User: Which surface of creatinine amidohydrolase from Bacillota does this nanobody cover?

Target: MLMADMTWNEVEKYILKVNNNLTIPVGTCEQHGYHLPLDNDIFIVEYIANILSLETNALVAPTIKYGVNLPCDVHLAGTTSVKPKTLTEIITSITNWWKQQGIKHFLLLTYHGDPYHIQAMKKISDDIKLYDVSEIKYSDILEKQSSIRHACEAETSVALYLYPGKVKMKSVREHDIQPDDFKEYLFHKESNIPQGYVGCLGYPSVATKDKGNRIINRMLDSTINACYDFLKPL

Starting nanobody: QLQLVESGGGLVQAGGSMRLSCAASRNIVVYLPGWHRQAPGKQRELVAKIYYKEIEYADSVKGRFTISRDNTKNTVYLQMNSLKVEDTAVYYCAATDLVSRGAYWGQGTQVTVSS

A model of the two together, with the target as the first chain:
């Protein structure tokens, strides 16, 4: 049940009679190489949140579409970032109002797994739970990776399955970044962008719709199993 | 815009079977597809819907009707068995966009069950 489709009195009755738990989808506006749109994390987190709401009857809040991104990515056009404290304060502010209206539990759902983004949402309060679907393992599905990276085999496969019309496979560019270079990139050593960085960390060229199907089904199963009791109806 | 085209309707004897198909113009995976029906002089009612691994049926059709989909063909099916005269209606394919929240309807296909 999407809040954005409801009037305030419908939301009020729903909280009282059906379900007083809320999922807050949290995406970001971030470059995804030459082949995926900047809203990739928004589309995927909204898809998962909406299926989870059908399973639980929990309300879904309007998506938070701006997050914490790495400084080295913000030089690529369209990418933006908020400070971690700013994201924490947005979440704290909106959840405080909804608590007064009778919401009991808040699930923060994210597909964007950047460490400072996750840190901003972790351990805000006991009634706010974070679930990061990017942490799920896919080594049995992926052929060149063991886990999600950035604009990679995993993310491109999910997008090919769900939103093939938004994926520009002919524009794929890859860079084989070694693990030590990748760590420097991730932890924001100032102006440390790997030589030849094209906005992609991994192997999108081997992405397939079939891999995407298998990945998204695992994400859905894992998310439902981990979050159902937190979101279940009255 | 998503377009939905129903097929497979027609005349059938009571106790018979019929299969309806709904062809979608876009990837059906990102929609909540379903079947509705409208009998003469009645309001449109939900018959069946399918999402992820879940299926919901109207009580009047449970055990007789089966909804399914083929995501590779972007097609949704309604298998109707043990048909009754009261199943006579125009059957509509419907789909709700899980992200943009738009609702889409087909033109409908007539199902007539004769005694």
């Amino acid at each position: 049940m999407l809040m954005a489709d409801m009037t305030w009195n419908e939301v009020e009755k729903y909280i009282l009679k059906v379900n007083n738990n809320l999922t807050i989808p949290v995406g970001t506006c971030e470059q995804h190489g030459y082949h995926l749109p900047l809203d990739n994390d928004i589309f995927i987190v909204e898809y998962i949140a909406n299926i989870l709401s059908l399973e639980t009857n929990a309300l879904v809040a309007p998506t938070i579409k701006y997050g914490v991104n790495l400084p080295c990515d913000v030089h690529l056009a369209g990418t933006t970032s908020v400070k971690p404290k700013t994201l924490t304060e947005i979440i704290t502010s909106i959840t405080n109002w909804w608590k007064q209206q009778g919401i009991k539990h808040f699930l923060l759902l994210t597909y964007h797994g950047d460490p400072y983004h996750i840190q901003a949402m972790k351990k805000i309060s006991d009634d706010i739970k974070l679930y990061d679907v990017s942490e799920i393992k896919y080594s049995d599905i992926l052929e060149k990776q063991s886990s999600i990276r950035h604009a990679c085999e995993a993310e491109t496969s999910v997008a090919l399955y769900l939103y093939p019309g938004k994926v520009k496979m002919k524009s794929v560019r890859e860079h084989d970044i070694q693990p030590d270079d990748f760590k420097e990139y991730l932890f924001h050593k100032e102006s440390n962008i790997p030589q030849g960085y094209v906005g992609c960390l991994g192997y999108p060229s081997v992405a397939t719709k079939d891999k995407g199907n298998r990945i998204i089904n695992r994400m859905l199963d894992s998310t439902i199993n981990a979050c159902y009791d937190f979101l279940k109806p009255l | 815009q998503l377009q939905l085209v129903e097929s497979g309707g027609g005349l059938v004897q009571a106790g018979g079977s019929m299969r309806l198909s709904c062809a979608a113009s876009r990837n059906i995976v990102v929609y909540l597809p379903g079947w509705h029906r409208q009998a003469p002089g009645k309001q449109r009612e939900l018959v069946a819907k399918i999402y992820y691994k879940e299926i919901e049926y109207a009580d009047s059709v449970k055990g007789r009707f089966t909804i399914s989909r083929d995501n590779t063909k972007n097609t949704v099916y309604l298998q109707m068995n043990s048909l009754k005269v009261e199943d006579t209606a125009v059957y509509y394919c419907a789909a709700t966009d899980l992200v943009s929240r738009g609702a889409y309807w087909g033109q409908g296909t007539q199902v007539t069950v004769s005694s």

Reply: It covers a mostly helical patch, where the target's Phe43, Tyr47, Ile51, Leu54, Tyr161, Leu162 and Leu220 offer hydrophobic surface among the acidic Asp5, Glu46, Glu55 and Asp221. All structures and binding effects here come from computation, not measurement. Numbering runs sequentially along each chain, without an antibody scheme.

User: With that design as the baseline, what does Leu32Tyr do?

Reply: Leu32 in CDR1 rests against the target's Leu54. Predicted affinity is lower with tyrosine. The variant cannot be placed reliably, so crowding by the larger ring is only a guess.

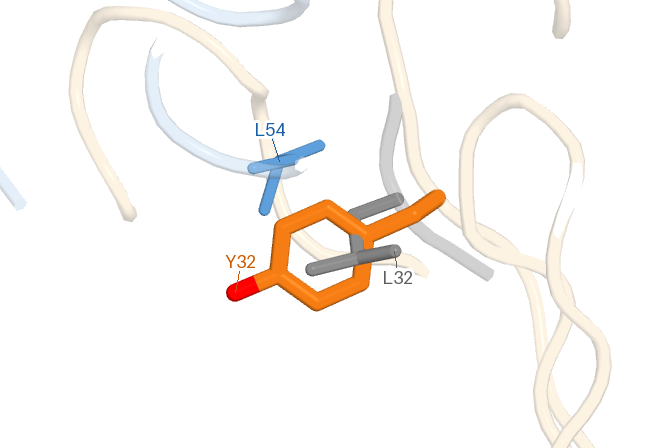
Leu32Tyr beside target Leu54, with the old side chain gray, the new one orange and the target blue. Dashes in these pictures mark polar contacts in a single prediction; the text follows the consensus of the predictions, so the two can differ.

User: And Tyr52Arg?

Reply: Tyr52 in CDR2 touches target Ile51, Leu220 and Ile224 and hydrogen-bonds to Asn217 and Asp221. Predicted binding is about the same, so tyrosine stays. Arginine keeps the Leu220 contact and forms a salt bridge with Asp221, which may offset the lost interactions.

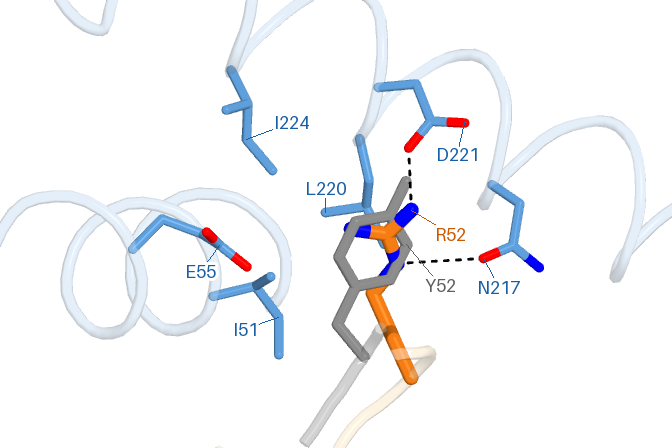
Tyr52Arg among target Ile51, Leu220 and Asp221.

User: What about Tyr51Thr?

Reply: Tyr51 in CDR2 lies against target Leu54 and hydrogen-bonds to its backbone. The substitution is expected to reduce affinity. No dependable pose emerges, leaving the cause unclear.

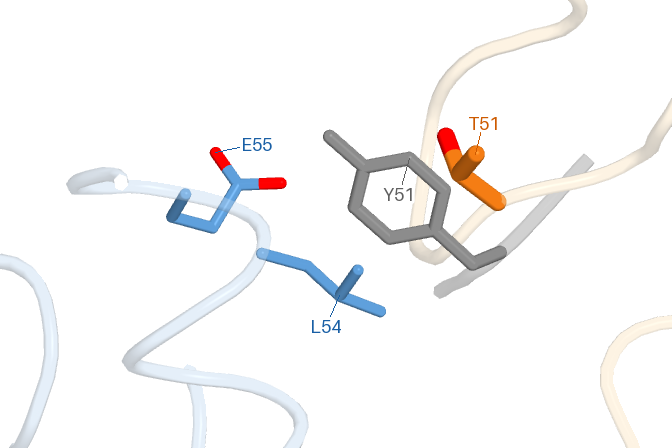
Tyr51Thr near target Leu54 and Glu55.

User: How does Arg101Lys fare?

Reply: Arg101 in CDR3 touches target Leu2 and forms a salt bridge with Asp5. Predicted binding is much weaker. The variant's placement is uncertain, but since the charge is preserved, arginine's reach or its broad, hydrogen-bonding guanidinium group probably matters.

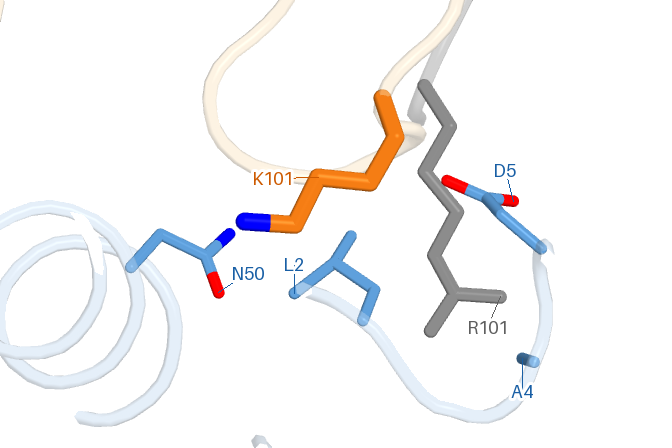
Arg101Lys, overlaid on the earlier design's pose, near target Leu2 and Asp5.

User: What happens with Tyr51Ala?

Reply: This removes the ring and hydroxyl that meet target Leu54. Predicted affinity is much higher, and the variant becomes the baseline. Alanine still touches Leu54, while the binder's Tyr52 gains packing against target Glu55 and Asp221 and a backbone hydrogen bond to Glu55. A minimal side chain may let the loop settle closer, though threonine's result shows that simply being smaller than tyrosine is not enough.

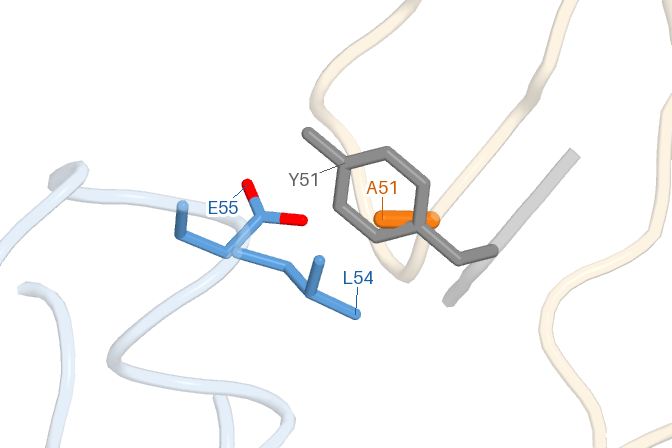
Tyr51Ala near target Leu54 and Glu55.

User: And Val29Tyr?

Reply: Val29 in CDR1 contacts target Tyr161, and its backbone hydrogen-bonds to target Tyr47. The predicted effect is strongly negative. Without a trustworthy pose, the contacts offer no explanation.

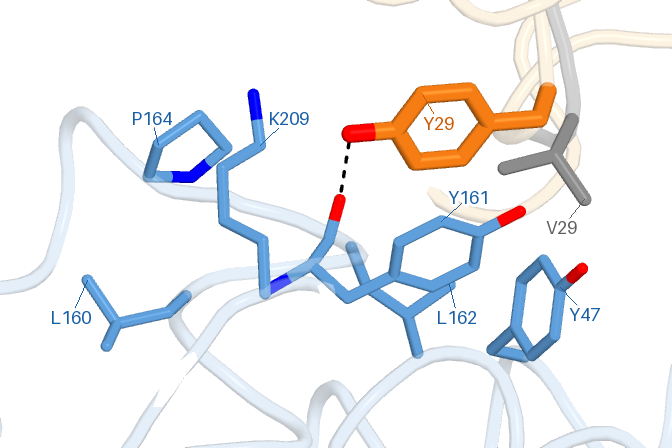
Val29Tyr near target Tyr47, Tyr161 and Leu162.

User: What does Tyr52Lys do?

Reply: Tyr52 now touches target Ile51, Glu55, Leu220, Asp221 and Ile224, with hydrogen bonds to Glu55, Asn217 and Asp221. The lysine variant is expected to be a far weaker binder, and its position is unresolved. Tyrosine and the earlier arginine both offer a flat group and hydrogen bonding, a combination that lysine may be unable to mimic.

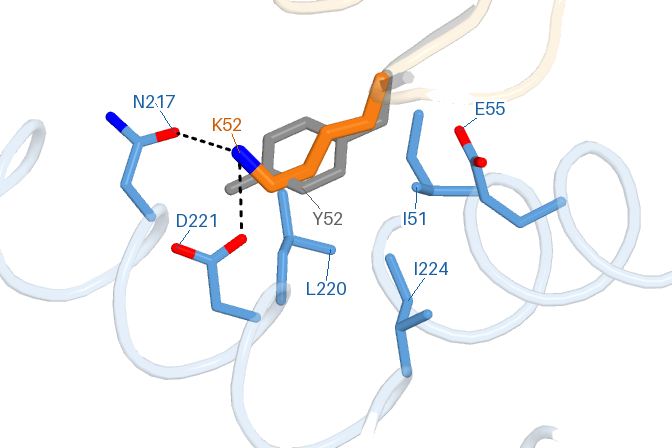
Tyr52Lys among target Ile51, Asn217, Leu220 and Asp221.

User: How about Glu54Phe?

Reply: The binder's Glu54, in CDR2, makes a backbone hydrogen bond to target Glu55, with their negative charges close together. The substitution is expected to enhance affinity greatly and is carried forward. Phenylalanine keeps that bond and lies against target Leu54, while the binder's Val30 and Val99 gain contact with target Phe43. Relief of repulsion and added aromatic packing probably work together.

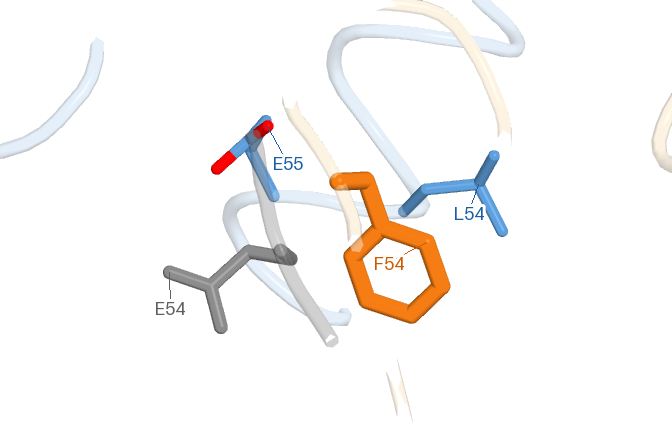
Glu54Phe beside target Leu54 and Glu55.

User: And Phe54Tyr?

Reply: Phe54 has its ring on target Leu54 and its backbone bonded to Glu55. Predicted affinity is essentially unchanged, so phenylalanine remains. Tyrosine preserves both interactions and also leans on Glu55, suggesting that the ring matters and the hydroxyl adds little.

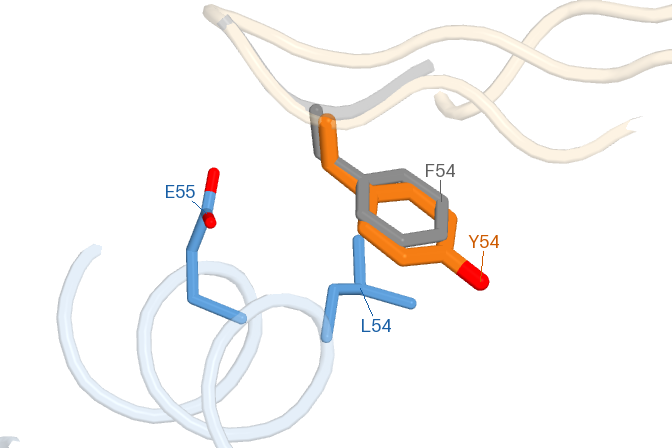
Phe54Tyr beside target Leu54 and Glu55.

User: What about Phe54Leu?

Reply: A branched aliphatic side chain replaces the ring that covers target Leu54. Predicted binding is far weaker. The backbone bond to target Glu55 survives, but the side-chain packing disappears, so being hydrophobic and uncharged seems insufficient here.

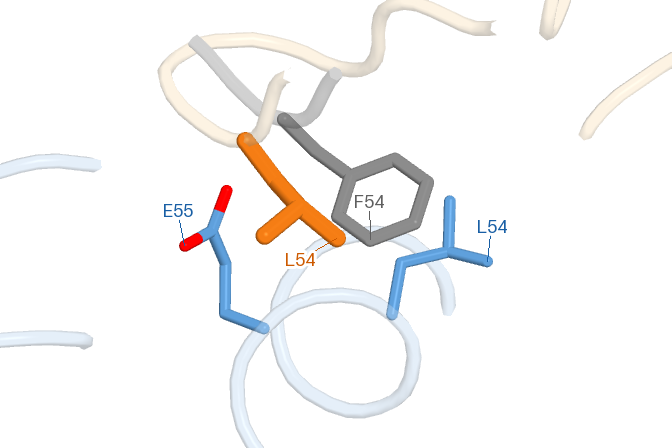
The binder's Phe54Leu beside target Leu54 and Glu55.

User: And Phe54Asn?

Reply: This round trades the same ring on target Leu54 for a small amide. Predicted affinity is much lower. Asparagine hydrogen-bonds to that leucine's backbone and retains the bond to Glu55, but these polar contacts apparently cannot replace aromatic packing.

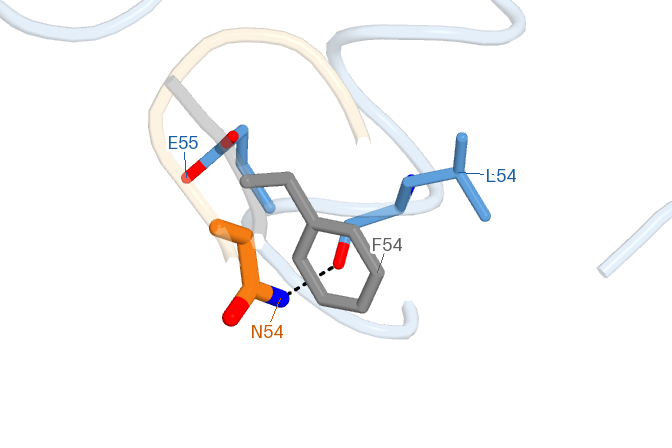
Phe54Asn beside target Leu54 and Glu55.

User: What does Pro33Leu do?

Reply: Pro33 in CDR1 has no consistent contact with the target. The predicted effect is positive, making this the new baseline. Leucine has no lasting contact either, but the binder's Phe54 gains packing with target Glu55, and its Leu98 with target Asn50. Meanwhile, Val29 loses its bond to target Tyr47, and Val99 its contact with target Glu46. The benefit is probably indirect, perhaps from freeing the backbone of proline's constraint.

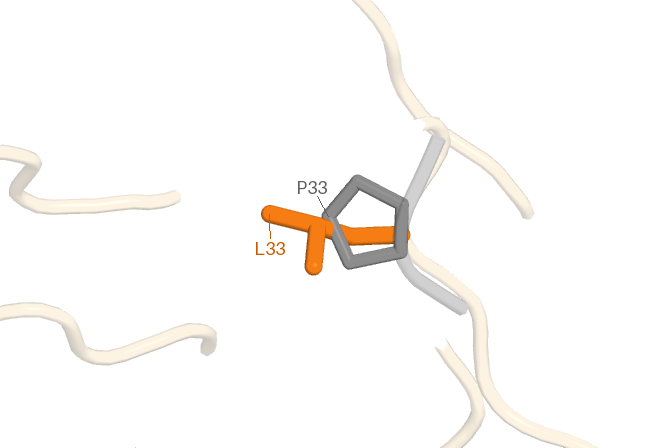
Pro33Leu, with no target residue near enough to draw.

User: How does Ala51Leu fare?

Reply: The binder's Ala51 now only grazes target Ile51 and Leu54. Leucine is expected to reduce affinity sharply. It presses against both, but the binder's Leu98 loses contact with target Tyr47 and Ile51, and its Tyr52 loses packing with target Asp221. Extra bulk here may prop the surfaces apart.

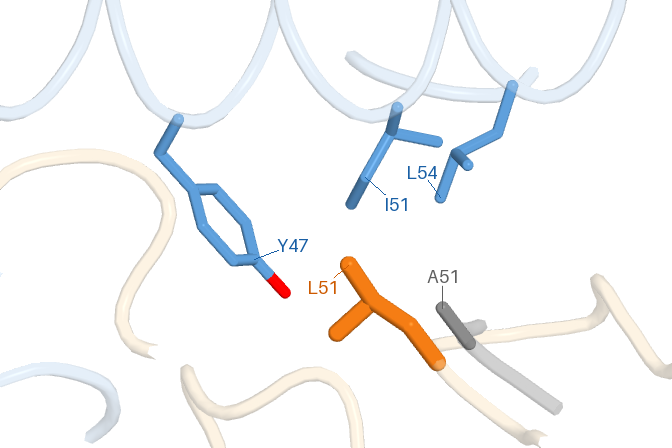
Ala51Leu near target Tyr47, Ile51 and Leu54.

User: What about Val29Phe?

Reply: In this baseline, Val29 touches only target Tyr161. Predicted binding is about as strong as before, and valine stays. Phenylalanine also reaches target Tyr47, Leu162, Ile216 and Leu220, but contacts elsewhere with target Phe43, Asn50 and Glu55 drop away, possibly cancelling the gain. Tyrosine's earlier result might reflect its hydroxyl, although the baseline differs.

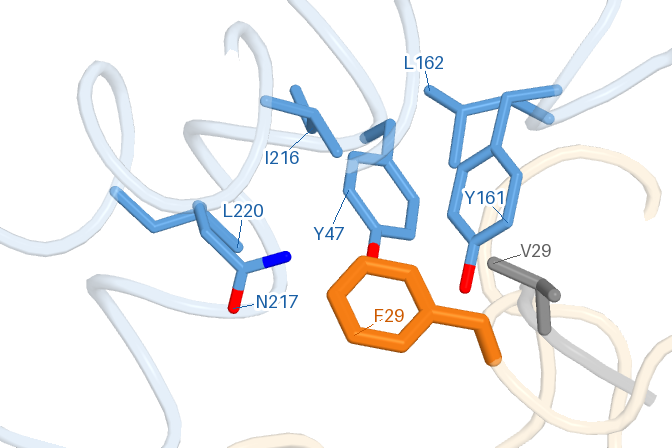
Val29Phe among target Tyr47, Tyr161, Leu162, Ile216 and Leu220.

User: And Val29Ile?

Reply: This adds a carbon to the side chain resting on target Tyr161. The predicted effect is neutral, so the baseline holds. Isoleucine makes the same contact, and its extra carbon appears to find nothing useful.

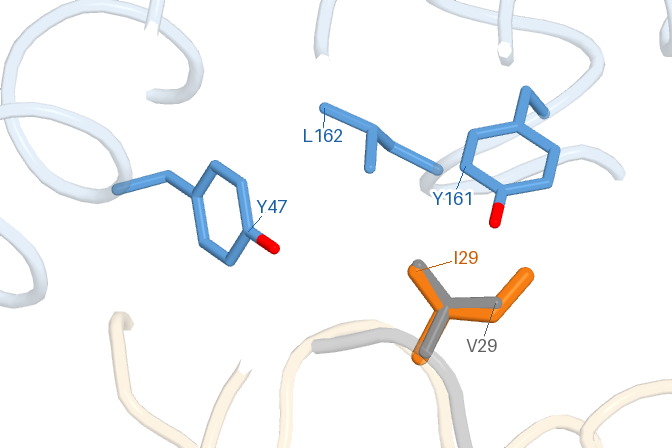
Val29Ile near target Tyr47, Tyr161 and Leu162.

User: What happens with Arg101Ile?

Reply: Arg101 still lies against target Leu2 and pairs with Asp5. The variant is expected to be a much weaker binder. Isoleucine holds on to neither residue, probably because it lacks both the length and the charged tip.

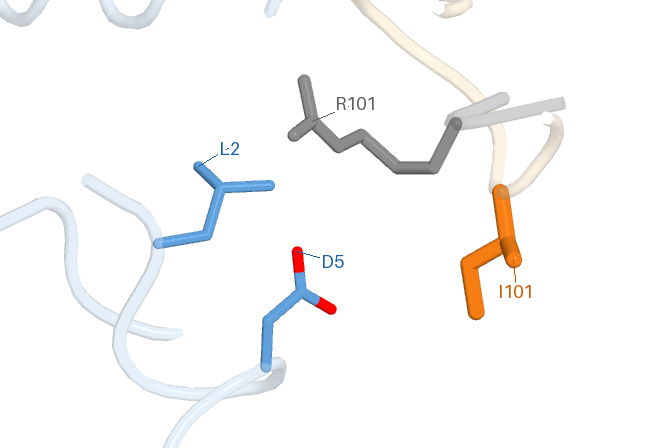
Arg101Ile near target Leu2 and Asp5.

User: And Val99Lys?

Reply: Val99 in CDR3 sits against the rings of target Phe43 and Tyr47. With lysine, predicted affinity is far lower. It forms a salt bridge with target Glu46 but leaves both rings, and the binder's Val30 and Leu98 also lose some packing. The charge pair seems a poor exchange for that hydrophobic contact.

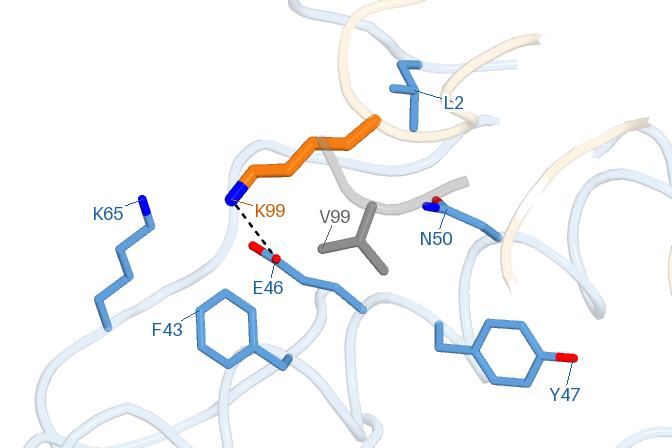
Val99Lys near target Phe43, Glu46 and Tyr47.

User: Which design ranks highest overall?

Reply: The one carrying Pro33Leu, Tyr51Ala and Glu54Phe, whose predicted binding is much stronger than the starting design's and whose interface is modelled with confidence.

Its sequence: QLQLVESGGGLVQAGGSMRLSCAASRNIVVYLLGWHRQAPGKQRELVAKIAYKFIEYADSVKGRFTISRDNTKNTVYLQMNSLKVEDTAVYYCAATDLVSRGAYWGQGTQVTVSS

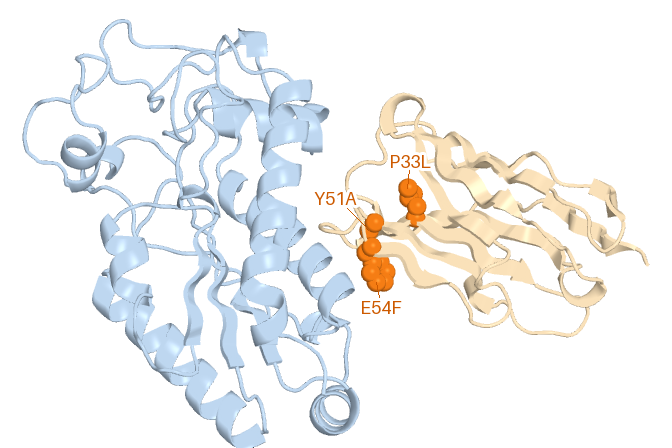
The whole complex, with the target pale blue, the binder pale orange and the side chains that differ from the start as orange spheres.

User: What does this target want from a binder?

Reply: The predictions favor hydrophobic side chains over the helices, with the binder's Val30, Leu98 and Val99 covering target Phe43, Tyr47, Ile51 and Leu162. They also favor an aromatic ring at binder position 54 against the target's Leu54. Polar anchors complete the interface: the binder's Arg101 pairs with target Asp5, while its Tyr52 and Lys53 engage target Asp221, with arginine a plausible alternative at 52. The roles of Val30, Lys53 and Leu98 rest on modelled contacts alone.

Among the binder's supporting positions, the predictions prefer alanine at 51 and leucine over proline at 33, and accept valine, isoleucine or phenylalanine at 29. They argue against tyrosine at 29 or 32, the larger residues tried at 51, nonaromatic residues at 54, lysine at 52 or 99, and replacing Arg101, even with lysine.